The target is a four-helix bundle protein from Gammaproteobacteria, or possibly one domain of it. Its site spans the faces of two helices and the adjoining loops, and the binder is a three-helix miniprotein of 66 residues. Every structure and binding outcome here is computed; none is measured.

Target sequence: MAASLTRRYEHRKEIGVERDSLILYAKIEALFFQVYPTFKSYPKSETHGLCRRIKDMFISLLEAVGQAKEVASKRKLYLQQAAGYIQNIVSMFRLSRHQRYISRGFFEQLDIKITEIKKILVGFMRSVSRTRQTP

Starting binder: QDYSREELLEMWEAVFYALFGEDEDADPEDIRQKLEHFDTMSDEQAQAMIQAQSQFVIDVEEAEQQ

Here is the predicted structure of the unmutated complex.
């Protein structure tokens, strides 16, 4: 009885991990595709500066989410990295808006999508966390 | 601000627990994983990542209060 319940719990946890990671990856990838064409509107001086940094950070974020799905023993660490990468991307978009490389309206659309991604990531983190015993 | 490596590790661990909503825990696997990732970063890289992760926590907590 106890062993059977443990196996069901672990099975449901892995189903949730796969679903959450695939949804998260898809949302981040879609955002990256939306942002990518806007780099041609940045000054050429940013090609190897801010543009490169944003691209690299998206790639690192996608890799971290993919690894969180594939490597159960390091899942929490990869999700911790993903949280940092997302926040760094936000900072780079704020700089982009400040420099007027992107419009305020476009930044607000990005911020809405990033907030959705943050909520999905937090939900994923909570689903893989060891839950406190409640009396 | 110049933090020692030990201070950065303590901050790294604190952010980890804040992100996952967990209290302190002595799971040996989690401890080993924290050290492995932390050890791959320079002091500057670690500090920047800790700052980003701390801001992520703040932003999520603010969103949840609304």
């Amino acid at each position: 009885m106890a062993a059977s319940l443990t196996r069901r719990y672990e099975h449901r946890k892995e189903i949730g991990v796969e679903r959450d990671s695939l949804i998260l990856y898809a949302k981040i990838e879609a955002l990256f595709f939306q942002v990518y064409p806007t780099f041609k509107s940045y000054p050429k001086s940013e090609t190897h500066g801010l543009c490169r940094r944003i691209k690299d950070m998206f790639i690192s974020l996608l890799e971290a989410v993919g690894q969180a799905k594939e490597v159960a023993s390091k899942r929490k660490l990869y999700l911790q990295q993903a949280a940092g990468y997302i926040q760094n991307i936000v900072s780079m978009f704020r700089l982009s808006r400040h420099q007027r490389y992107i419009s305020r309206g476009f930044f607000e659309q990005l911020d809405i999508k990033i907030t959705e991604i943050k909520k999905i990531l937090v939900g994923f983190m909570r689903s893989v966390s060891r839950t406190r015993q409640t009396p | 601000q110049d933090y020692s490596r030990e201070e950065l590790l303590e901050m790294w661990e604190a952010v980890f627990y804040a992100l996952f909503g967990e209290d302190e825990d002595a799971d040996p696997e989690d401890i080993r994983q924290k050290l492995e990732h932390f050890d791959t970063m320079s002091d500057e890289q670690a500090q920047a990542m800790i700052q980003a992760q701390s801001q992520f926590v703040i932003d999520v907590e603010e969103a949840e209060q609304q």

On the target, Ala83, Gly84, Val122 and Met125 form a nonpolar surface beside Gln80, bordered by the basic Lys74, Lys76, Lys118, Arg126 and Arg130. Below, residues numbered up to 66 are the binder's, and higher numbers are the target's. Each mutant is made from, and compared with, the best design so far, called the template.

The binder's His37 rests against target Leu77 and Gln81 and hydrogen-bonds to the latter. After H37Y, how well does this binder bind? Probably about as well as before, and the template stays. Tyr37 touches both residues but loses the hydrogen bond, which suggests that a ring here can do without it.

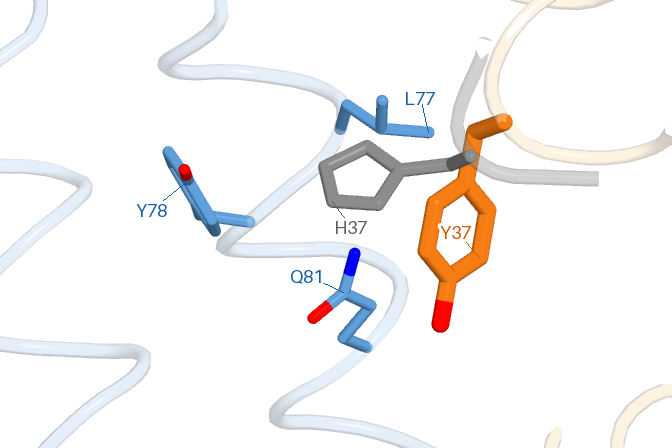
H37Y beside target Leu77, Tyr78 and Gln81, with the old side chain gray, the new one orange and target residues blue. In every panel, a dashed line is a polar contact in that particular model; the description keeps to bonds found in a majority of the models.

Now take D25E, A52V, Q53A and D59M together. Asp25 has no stable partner, Ala52 lies against Gly84 and Gln87, Gln53 hydrogen-bonds to Gln80, and Asp59 bonds to Gln87 and pairs with Lys118. Which way does affinity shift? Downward; it likely drops steeply. The mutant cannot be placed reliably on the target, so its contacts are unknown. Lost polar bonds or crowding at position 52 could be responsible, but no substitution can be singled out.

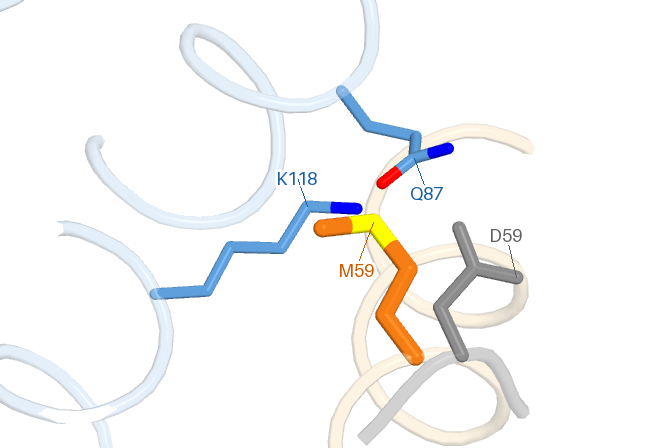
D59M near target Gln87 and Lys118, with the mutant laid onto the template's pose.

Ala26, in a binder loop, makes no lasting contact with the target. Does A26E weaken or strengthen the grip? It is predicted to strengthen it, and this mutant becomes the template. Glu26 forms a salt bridge with target Lys76, while Glu22 gives up its own. Position 26 may be the better place from which to offer that lysine a negative charge.

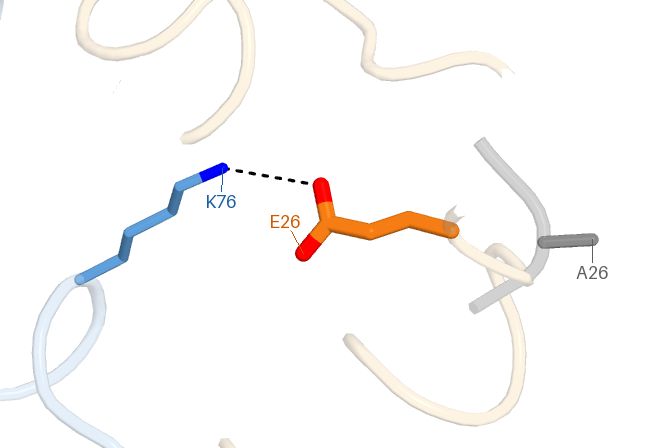
A26E and target Lys76, with the old binder laid onto the new pose.

Phe16 lies against Lys76 and Gln80, Leu35 against Leu77 and Val60 against Val122, while Glu64 pairs with Arg126. How well does the binder bind after F16M, L35M, V60T and E64M? Probably less well. Met16 reaches only Gln80, Met35 has no stable contact, Thr60 touches Lys118 and Val122, and Met64 rests on Val122 and Arg126. Losing the aromatic ring or the salt bridge may outweigh the added packing, though the effects cannot be separated.

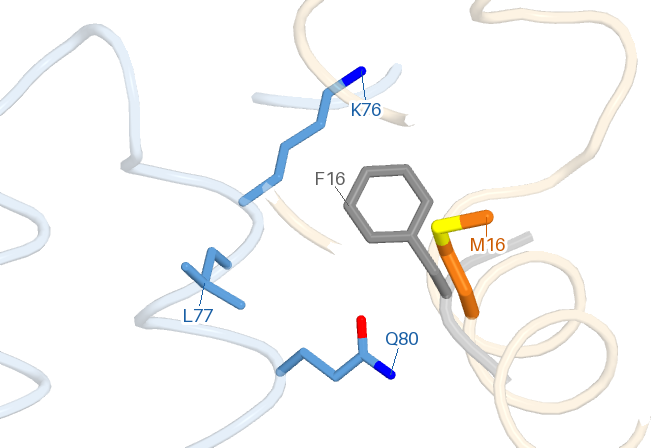
F16M beside target Lys76, Leu77 and Gln80.

Ala52 sits against the target's Gly84. In which direction does A52R move affinity? Downward, with a large predicted loss. Arg52 still meets Gly84 and adds Asn88, but the binder's Trp12 and Lys34 lose hydrogen bonds to Gln80 and Ser73. Glycine lets a neighboring helix come very close, and a long, charged side chain probably disturbs that fit.

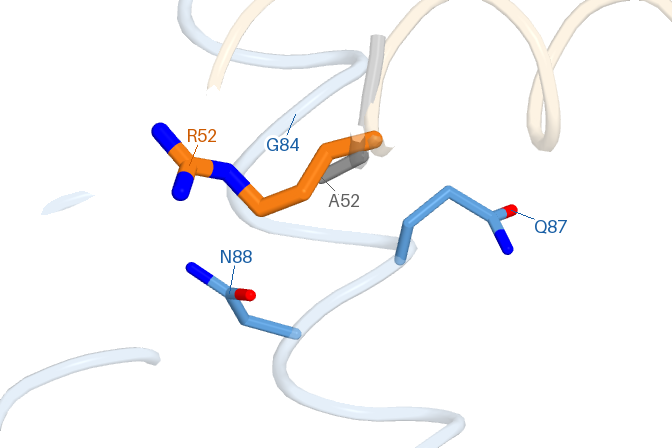
A52R beside target Gly84, Gln87 and Asn88.

In this template, the loop residue Glu22 has no regular partner on the target. Would E22L tighten or loosen the grip? The prediction is a looser one. Leu22 finds no partner either, so direct contacts do not explain the result. Perhaps an exposed loop near a basic surface is better served by an acid than by a hydrocarbon.

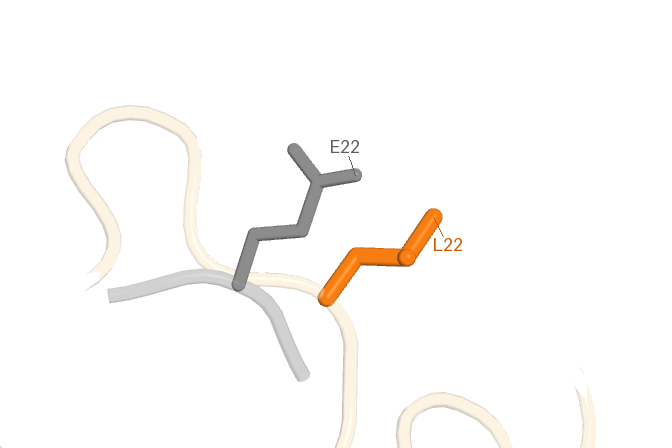
E22L, with no target residue close enough to be drawn.

Return to Phe16, whose ring covers parts of Lys76 and Gln80. After F16D alone, how well does the binder bind? Probably less well than before. Asp16 only grazes Gln80, and it is Asp23 that gains a salt bridge to Lys76. Position 16 seems to need bulk against the carbon chains of those target residues, which a short acid cannot supply.

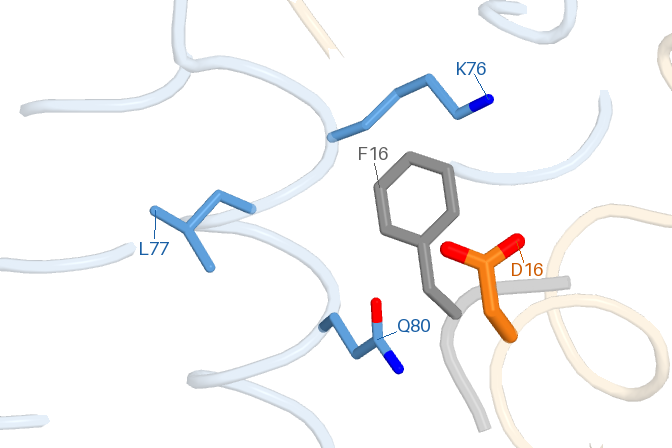
F16D beside target Lys76, Leu77 and Gln80.

E26D shortens the acid that pairs with target Lys76 by one carbon. Which way does affinity go? Upward; it likely rises, and the mutant becomes the template. Asp26 keeps the salt bridge and also nestles against the lysine, while Asp23 gains a bridge to it. The shorter, less flexible side chain may hold the loop closer to this positive charge.

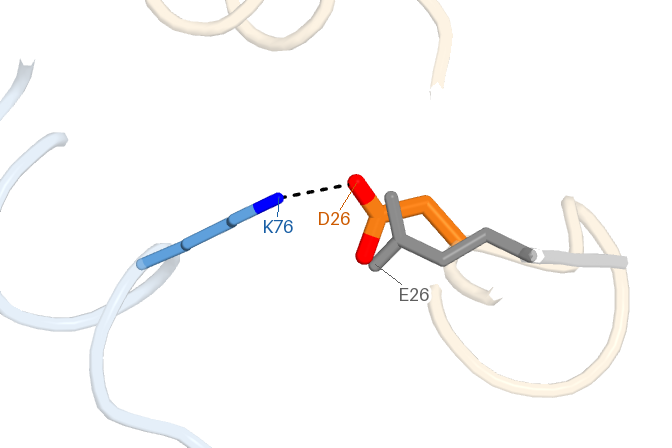
E26D beside target Lys76.

With Asp26 in place, Ala52 still rests on Gly84. Does A52R weaken or strengthen the grip in this setting? It is predicted to weaken it. Arg52 spreads over Gly84, Gln87 and Asn88, but Trp12 no longer leans on Gln80. Arginine touches more of the target yet fares worse in both templates, which points to a preference for a small residue.

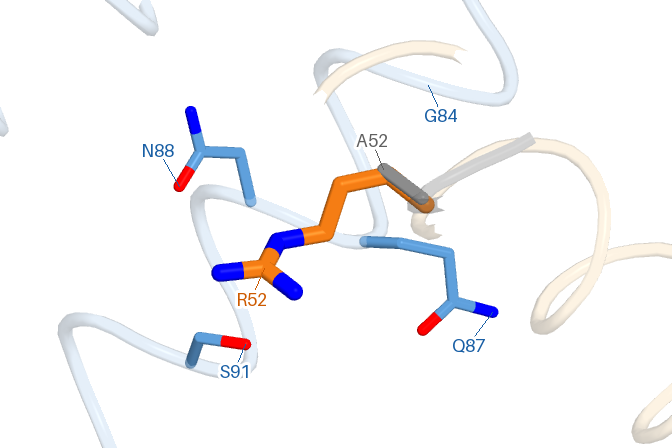
A52R beside target Gly84, Gln87, Asn88 and Ser91.

Glu22 now just brushes target Thr131. How well does this template bind after E22L? Probably far less well. Leu22 only skims Ser129, the binder shifts on the target, and Asp23 loses its bridge to Lys76 as Asp30 gains one. Again the effect looks indirect, perhaps acting through the charge or shape of the loop.

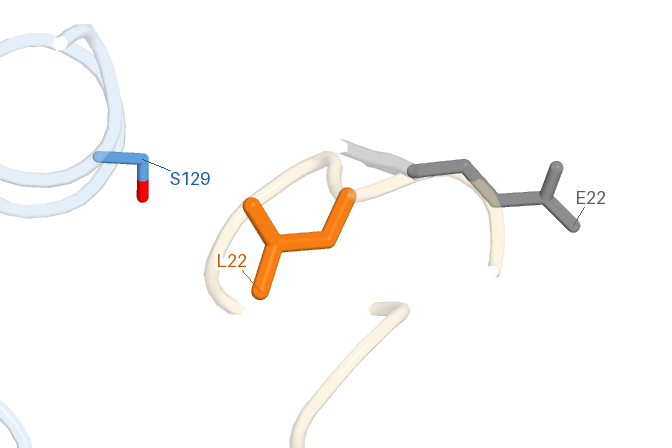
E22L and target Ser129, with the old binder laid onto the new pose.

Gln33, on the binder's second helix, has no persistent target contact in the template. Where does Q33L send affinity? Sharply downward, by prediction. Leu33 settles against Ser73 and Lys74, but the binder moves, losing the Trp12 hydrogen bond to Gln80 and the Asp23 bridge to Lys76. A greasy contact with this polar target loop may come at the expense of a better overall fit.

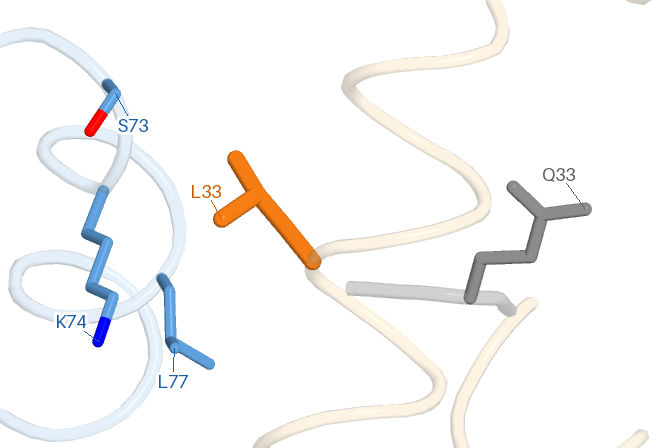
Q33L and target Ser73, Lys74 and Leu77, with the old binder laid onto the new pose.

Consider F16H, D23A, E36I and D59A. Phe16 touches Lys76, Leu77 and Gln80; Asp23 pairs with Lys76 and Arg130, Glu36 with Lys74, and Asp59 with Lys118, besides bonding to Gln87. Do these substitutions weaken or strengthen the grip? They are expected to weaken it greatly. In a shifted pose, His16 keeps only Lys76, Ala23 and Ile36 have no stable partners, and Ala59 hardly reaches Gln87 and Lys118. Stripping acids from a basic site is a plausible cause, though the smaller ring may share the blame.

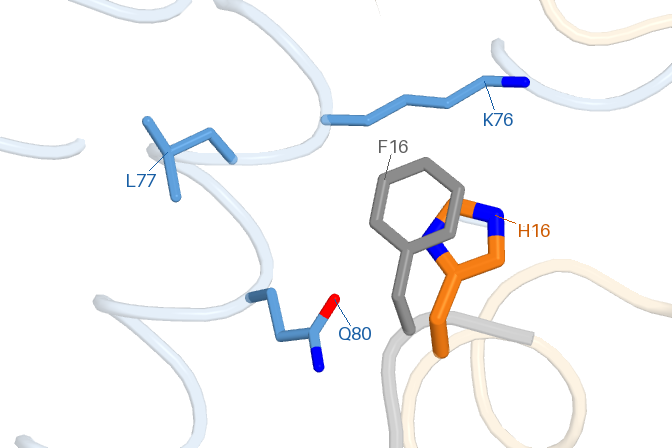
F16H beside target Lys76, Leu77 and Gln80.

Gln53 lies against target Gln80 and hydrogen-bonds to both its backbone and its side chain. After Q53L, how well does the binder bind? Probably much less well. Leu53 touches Gln80 and Ala83, but its side chain cannot form hydrogen bonds, and the pose changes. The amide likely helps fix the binder's position, a reading consistent with the earlier mutant containing Q53A.

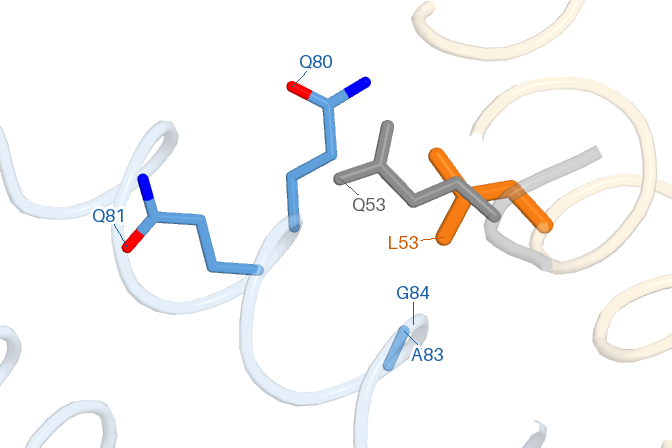
Q53L beside target Gln80, Gln81, Ala83 and Gly84.

Met49 lies across the target's Gly84 and Tyr85. In which direction does M49Q shift affinity? Downward; it likely falls a long way. Gln49 makes no lasting contact, and the binder shifts. Glutamine is about as long as methionine, so its polar tip is probably what suits this patch poorly.

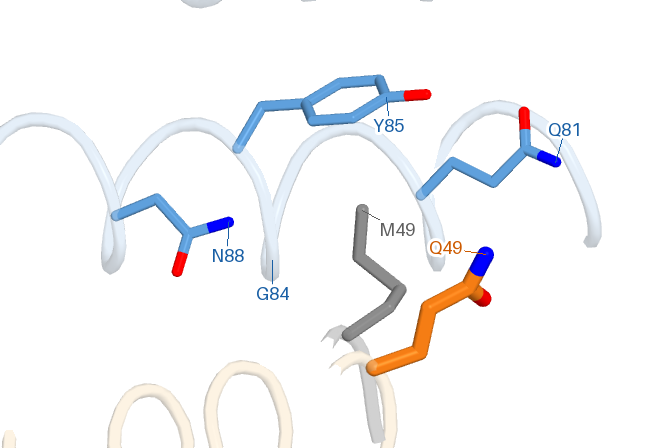
M49Q beside target Gln81, Gly84, Tyr85 and Asn88.

M49L replaces that same methionine, over Gly84 and Tyr85, with another nonpolar residue. Is the grip weaker or stronger? It is predicted to be far weaker. Leu49 also fails to hold the patch, and the Asp26 bridge to Lys76 is lost. Being hydrophobic is apparently not enough: the shorter, branched leucine may lack methionine's reach and flexibility.

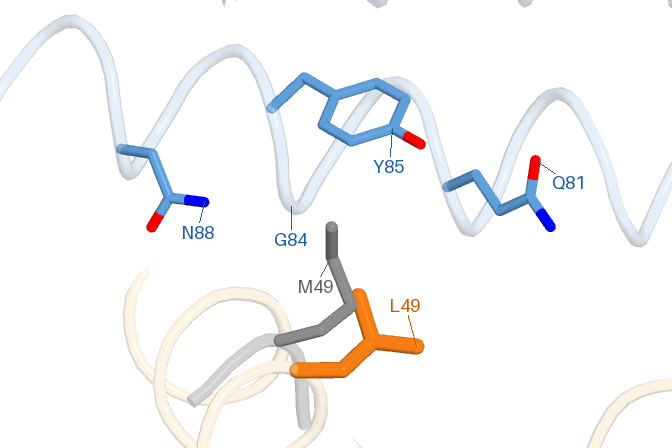
M49L beside target Gln81, Gly84, Tyr85 and Asn88.

Leu19 touches Gln80 and Met125, while Lys34 lies along Ser73 and Lys74 and bonds to the Ser73 backbone. Leu35 meets Leu77, and Val60 meets Val122. After L19M, K34A, L35I and V60Q, how well does the binder bind? Probably better, and all four pass into the template. Met19 keeps its partners and adds Ala83, Ala34 only brushes Leu77 and Gln80, Ile35 has no stable contact, and Gln60 stays on Val122. Asp30 gains a bridge to Lys76 as Asp23 loses one. The reach of Met19 may help, but no substitution can be credited alone.

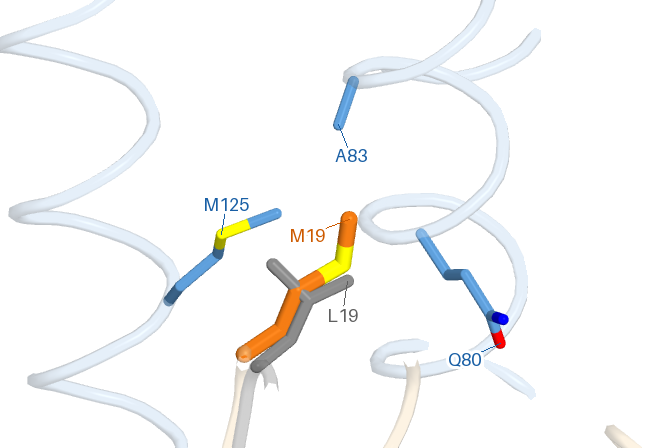
L19M beside target Gln80, Ala83 and Met125.

In the new template, Asp26 still pairs with target Lys76. Which way does D26P move affinity? Downward, and the expected drop is large. Pro26 finds no partner, and Trp12 loses its hydrogen bond to Gln80. The missing charge is the likely reason, since alanine here also trails the acids, and proline may constrain the loop as well.

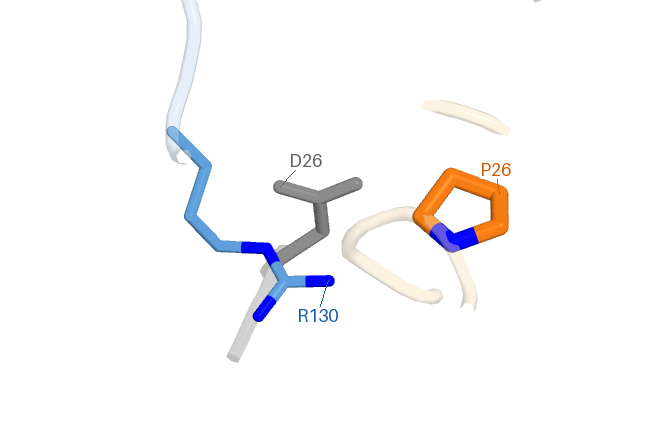
D26P and target Arg130, with the old binder laid onto the new pose.

The best design overall therefore carries L19M, A26D (by way of glutamate), K34A, L35I and V60Q. It is predicted to bind far better than the starting binder, and its interface is modelled with confidence.

Final binder: QDYSREELLEMWEAVFYAMFGEDEDDDPEDIRQAIEHFDTMSDEQAQAMIQAQSQFVIDQEEAEQQ

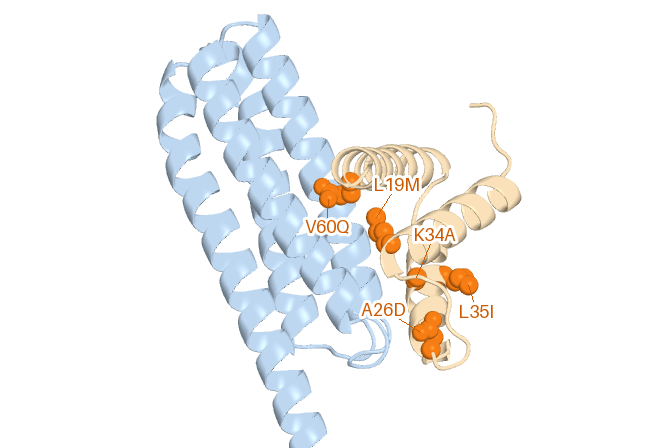
The whole final complex, with the target pale blue, the binder pale orange and side chains that differ from the start as orange spheres.

What, then, does this target want from a binder? The predictions favor acids facing its basic border, most clearly at binder position 26, where aspartate pairs with target Lys76 and outdoes glutamate. Asp30 joins it, while Asp59 and Glu64 pair with Lys118 and Arg126. They favor large nonpolar side chains across the middle: Phe16 against Lys76 and Gln80, and Met19, Phe20 and Phe56 around Met125. Phe20 and Phe56, like Trp12 on Gln80, are never varied, so their importance is inferred from contacts alone.

Along the binder's third helix, the predictions favor a long, flexible, nonpolar methionine at 49 over Gly84 and Tyr85, a small alanine at 52 opposite Gly84, and a hydrogen-bonding glutamine at 53 for Gln80. They disfavor arginine at 52, a short acid at 16, proline at 26, glutamine or leucine at 49, and leucine in place of Glu22, Gln33 or Gln53. Even a polar residue that scarcely meets the target can be worth keeping.